A minibinder against a bacterial CopG domain protein

The starting design was a 77-residue minibinder that laid three strands and their neighbouring loops against a largely helical patch of its target, a bacterial ribbon-helix-helix protein CopG domain-containing protein. Every structure and binding outcome here was computed, not measured.

Target sequence: MNDRRRARFAQYAERVNRALGLLGRFPPAAILRTLARRYRVSPRQARRYVEAAQQHPEGLPVPEATVVFTVKLPVSLARRLRALARTTGESLSSLVTRGLEDWLQRVRPGPGGGG

Starting binder sequence: MKKISGKQLKEALKKIYELWQEFSLKDKNGNVLLYAIVEEDGVELMSADLKKEFFIPREENESFLEKVEKAIEEILQ

Predicted complex (target, then binder):
């Protein structure tokens, strides 16, 4: 997992969502000027945020911050996780996150589970 | 006040300083005079033709209000 790439996408999503909040309330030229100045980007990049906002009226998801979480696992379980990651091409972090979310839903009803 | 009343100016300053609200300031005929767009770190003020633009960093003091008022007056000249 590339932390720099995740941080860049989170920043991008936040800026697109800001553009979305300004659409329909101010002229596009004012929005572009504000975004370019606020984020210190070119007018062309500010236009990209506005255009992306127009294509995503629901907004973009902002990736949640992550932490390093260290546990000890039985060797055979760790081996199975690494093998699965290689087979699917998914990162260990993504596999563990998805598995833990699935497990937590089953042991405790989630907001969308209905219960 | 040539384009807005003192009451309108006071309401604009309240929206920015006390309420942190974005708005378009309009004259009696509904024509836009300026845009105020708030950010976490300050307020962008732009004339309707976008030829004048000011960014006033956010401060919780009277100096901020003076800077915003001065910028509004400059735009409305």

In the middle of the site, binder Y35, I37, M46 and L50 covered a mostly nonpolar surface made of target F26, P27, A29, A30 and T34. Around it stood target R18, R25, R33, R37 and R38, which formed salt bridges with the binder's E22, E39, D41, E44 and E53. Binder F55 rested on target R37, and a backbone hydrogen bond joined binder V38 to target R18.

The binder swap Y35Q came out behind the starting design in the prediction. The tyrosine had lain against target F26 and P27, and with glutamine the binder could not be placed reliably. A flexible amide was probably a poor substitute for a broad ring against those two cyclic side chains.

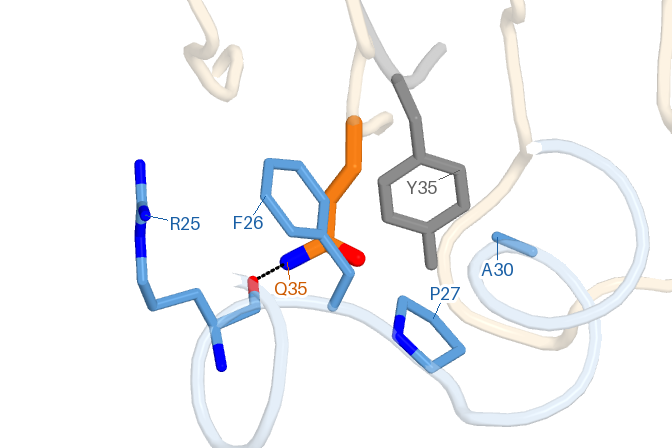
Y35Q beside target R25, F26, P27 and A30, with the old side chain gray, the new one orange and target residues blue. Here and below, any dashes link polar atoms that lie close in one sampled model; a bond that most other predictions lack is treated as absent in the text.

With L50Y, the modelled interaction got stronger. Leucine had touched target A29 and A30 and made a backbone hydrogen bond to R33. Tyrosine kept both alanines and packed against R33 in place of that bond, while binder I37 gained packing with target A30, and binder E53 with target R33. The larger ring seems to have seated the binder more snugly, and this became the best design so far.

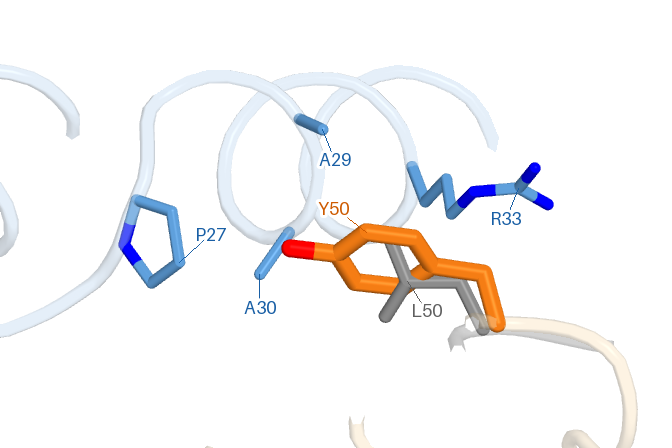
L50Y with target P27, A29, A30 and R33.

Adding F55W to that design weakened the modelled interaction. Phenylalanine had leaned on target R37, but the variant gave no dependable bound arrangement, so there were no new contacts to explain the loss.

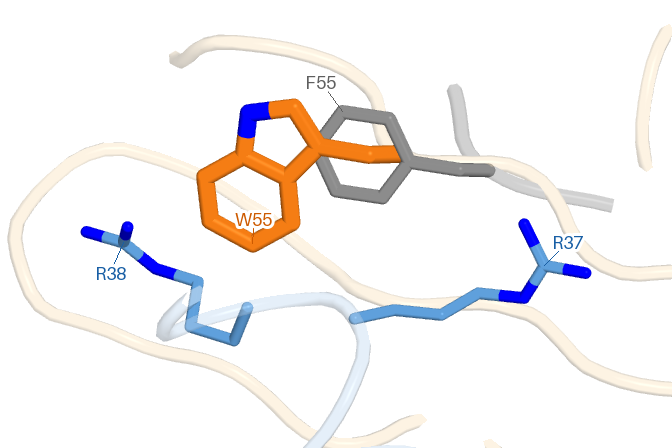
F55W next to target R37 and R38.

E22D fell behind in the prediction. The glutamate had formed salt bridges with target R18 and R25 and touched F26. Aspartate offered the same charge with less reach, but the variant's position on the target was too uncertain to show what had gone against it.

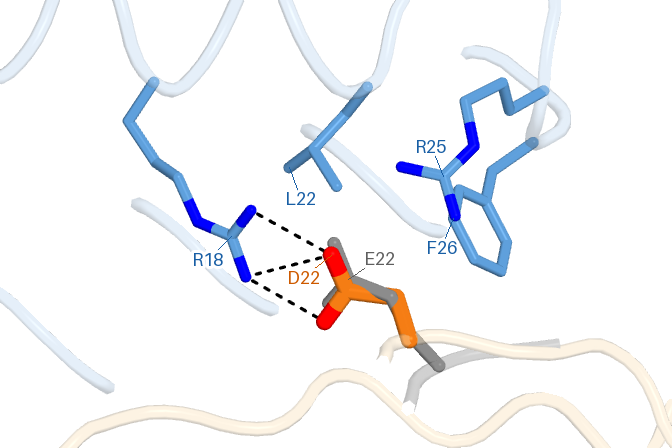
E22D among target R18, L22, R25 and F26.

Y35I made the modelled interaction far weaker. It removed the ring that had covered target F26 and P27, and no convincing complex emerged. Nonpolar character alone was apparently not enough, perhaps because a branched isoleucine cannot present a flat face.

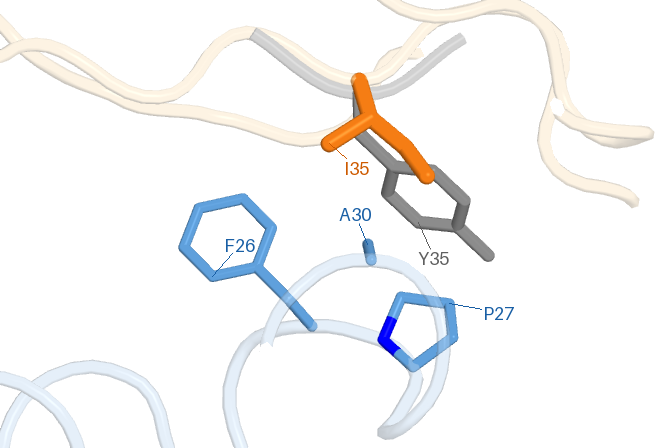
Y35I near target F26, P27 and A30.

The M46V variant came out far behind in the prediction. In the best design so far, methionine lay against target A30 and R33, whereas the valine variant found no clear seat. The shorter side chain probably could not span the gap from the binder strand to the target helix.

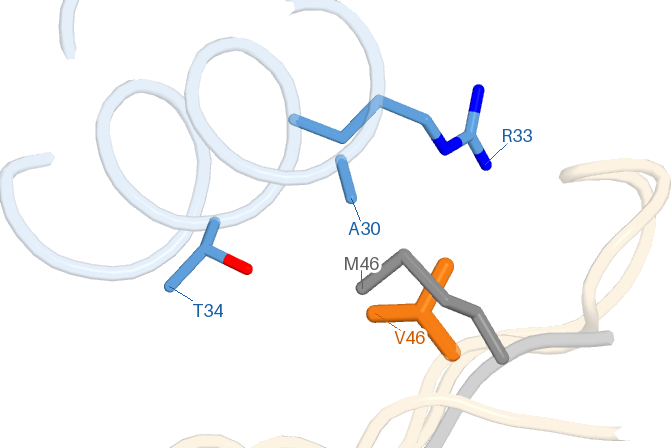
M46V facing target A30, R33 and T34.

After the swap E39T, the modelled interaction was much weaker. Glutamate had paired with both target R18 and R38 while packing against T34 and R38. Threonine has neither that charge nor that length, a likely reason why the binder could no longer be positioned with confidence.

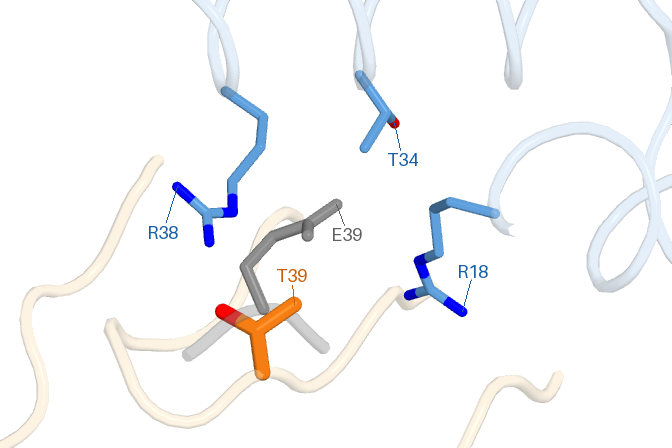
E39T laid onto the earlier design's pose, with target R18, T34 and R38.

E44N came out ahead in the prediction. Glutamate had packed against target T34 and R37 and formed a salt bridge with R37; asparagine replaced all this with a hydrogen bond to T34. Binder E53 also lost its packing against target R33. A compact, well-placed polar group may have been worth more than the lost contacts. The best design so far now carried L50Y and E44N.

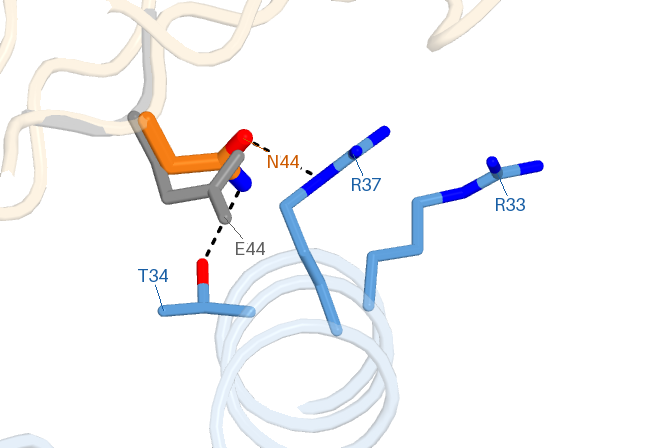
E44N alongside target R33, T34 and R37.

I37K left the design far behind in the prediction. The binder's isoleucine had been nestled among target L22, F26, A30 and T34, and with lysine there was no trustworthy placement. Burying a positive charge in this mostly nonpolar centre, with target arginines around it, was probably costly.

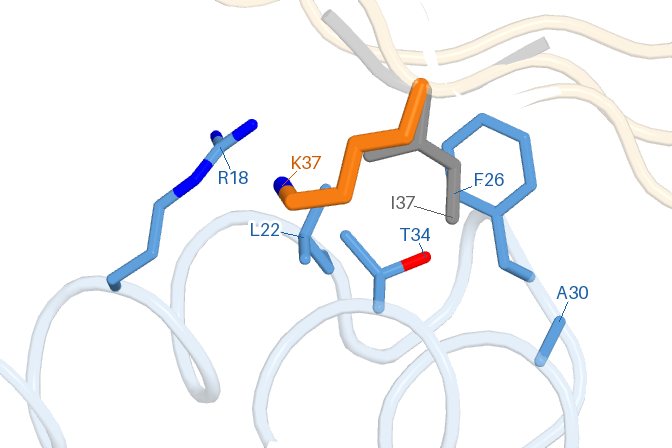
I37K laid onto the earlier design's pose, with target R18, L22, F26, A30 and T34.

E22D, tried again with binder N44 in place, once more weakened the modelled interaction. This time the complex could be read, and aspartate kept the glutamate's salt bridges to target R18 and R25 and its contact with F26. The contacts therefore did not explain the decline.

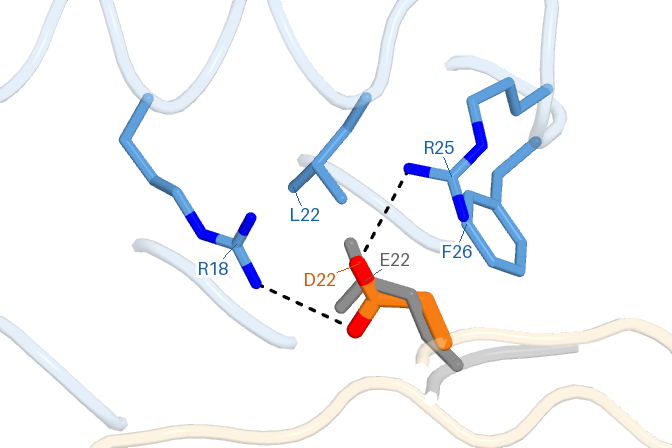
E22D shown with target R18, L22, R25 and F26.

E22Q finished about level in the prediction. Glutamine gave up both salt bridges and simply lay against target R25 and F26, suggesting that the charge at binder position 22 brought little net benefit. The swap was not kept.

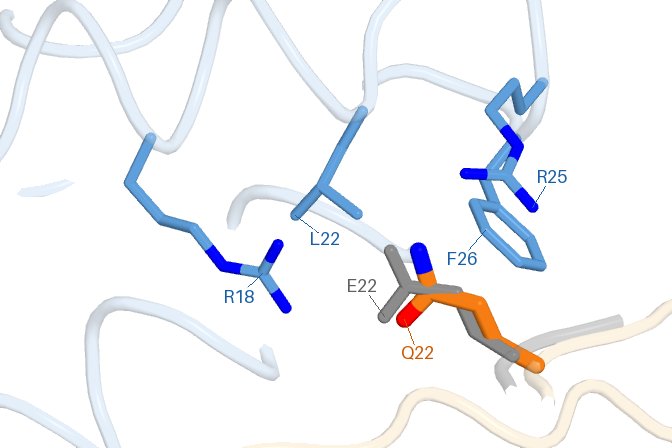
E22Q near target R18, L22, R25 and F26.

With Y35N, the modelled interaction got weaker. Tyrosine by now touched target F26, P27 and A30, while asparagine reached F26 and A30 but missed the proline. Together with the glutamine and isoleucine variants, this pointed to the breadth of the aromatic ring as the useful feature.

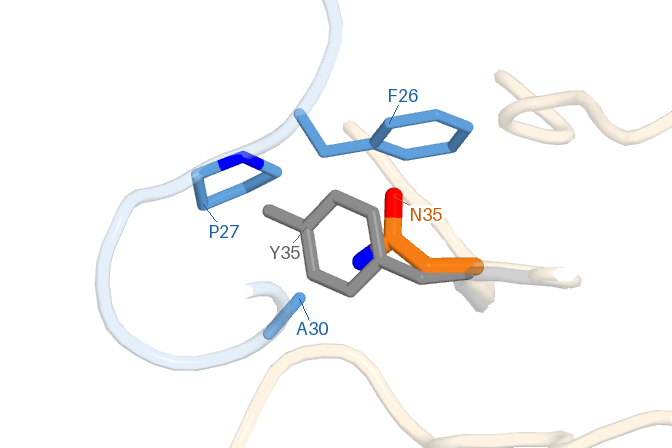
Y35N beside target F26, P27 and A30.

N44L came out behind the best design so far in the prediction. Leucine packed against target T34 and R37 but could not make asparagine's hydrogen bond to T34. Binder I37 also lost contact with target L22, and binder E39 with target T34. Both leucine and the original glutamate had offered packing here, so the position seemed to favor a small hydrogen-bonding partner over bulk.

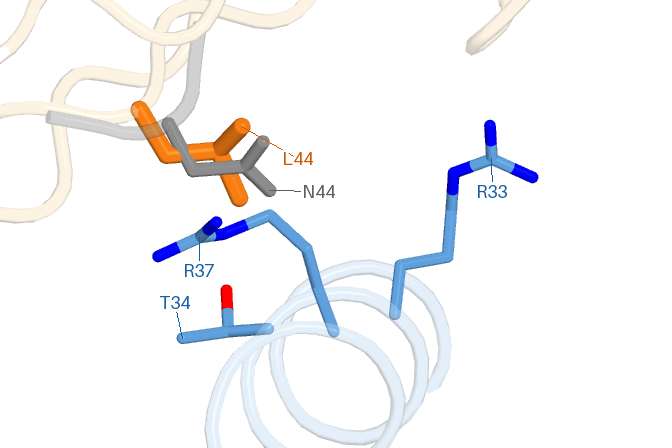
N44L with target R33, T34 and R37.

F55W, now made on the design carrying L50Y and E44N, strengthened the modelled interaction. Where phenylalanine had touched only target R37, tryptophan spread across R37 and R38, as a large aromatic face can do with arginines. New packing also appeared between binder E22 and target L22, binder D41 and target R38, and binder N44 and target T34. Only E44N separated this from the earlier F55W variant, so the shorter residue on the adjacent strand may have left room for the ring. The tryptophan was carried forward.

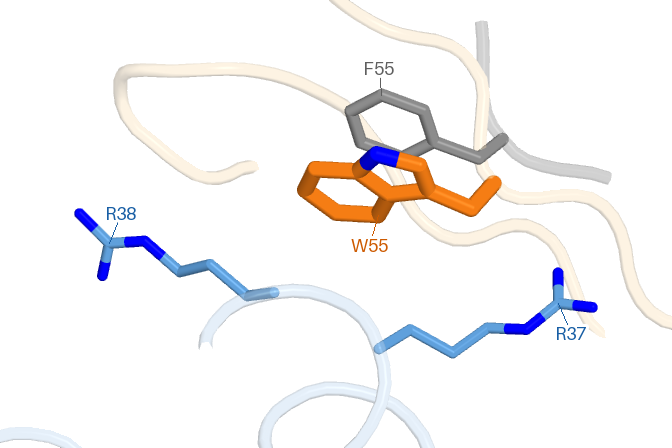
F55W shown with target R37 and R38.

With M46S, the modelled interaction became far weaker. Methionine had still rested against target A30 and R33, and the serine variant yielded no reliable complex. Like valine before it, serine was probably too short to fill that space.

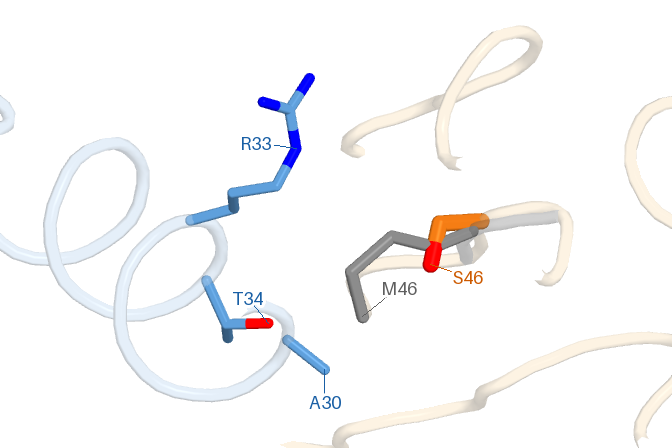
M46S facing target A30, R33 and T34.

E22S moved ahead in the prediction. Glutamate had formed salt bridges with target R18 and R25 and touched L22, R25 and F26. Serine kept only the F26 contact and added a backbone hydrogen bond to R25. Since neutral glutamine had merely tied and shorter aspartate had lost ground, being both small and uncharged may have helped the loop settle. This swap was kept.

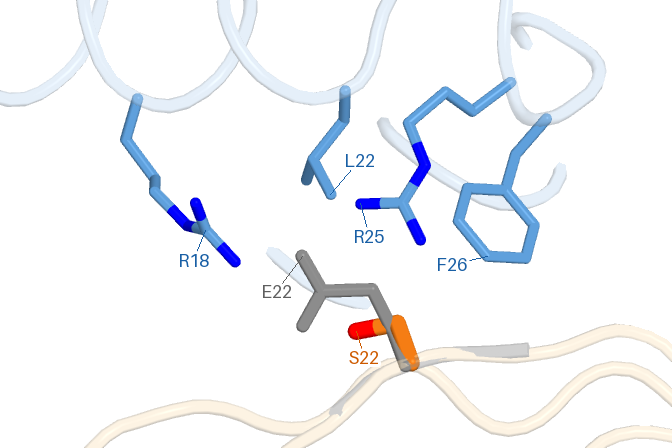
E22S among target R18, L22, R25 and F26.

The best design overall combined E22S, E44N, L50Y and F55W. It came out far ahead of the starting design in the prediction, with a confidently modelled interface.

Final binder sequence: MKKISGKQLKEALKKIYELWQSFSLKDKNGNVLLYAIVEEDGVNLMSADYKKEFWIPREENESFLEKVEKAIEEILQ

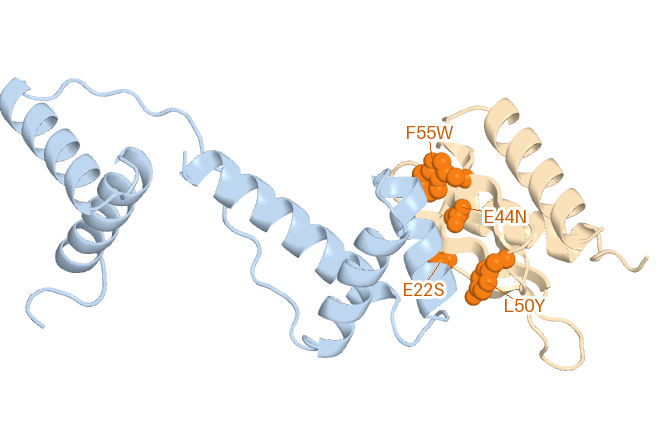
The whole final complex, with the target pale blue, the binder pale orange and the side chains from E22S, E44N, L50Y and F55W as orange spheres.

Against this target, the predictions favored a closely packed nonpolar centre: an aromatic ring at binder position 35 over target F26 and P27, isoleucine at 37 among target L22, F26, A30 and T34, and a long methionine at 46 reaching target A30 and R33. They also favored glutamate at binder position 39, between target R18 and R38. Toward the edges, they preferred large aromatics against the arginines, with binder Y50 on target R33 and binder W55 on target R37 and R38, though tryptophan helped only once binder N44 was present. Small, neutral polar residues did best at binder positions 22 and 44, even at the price of salt bridges. The changes to avoid, by these predictions, were removing the ring at binder position 35, putting lysine at 37, trading the acid at 39 for threonine, shortening 46, and using aspartate at 22 or leucine at 44.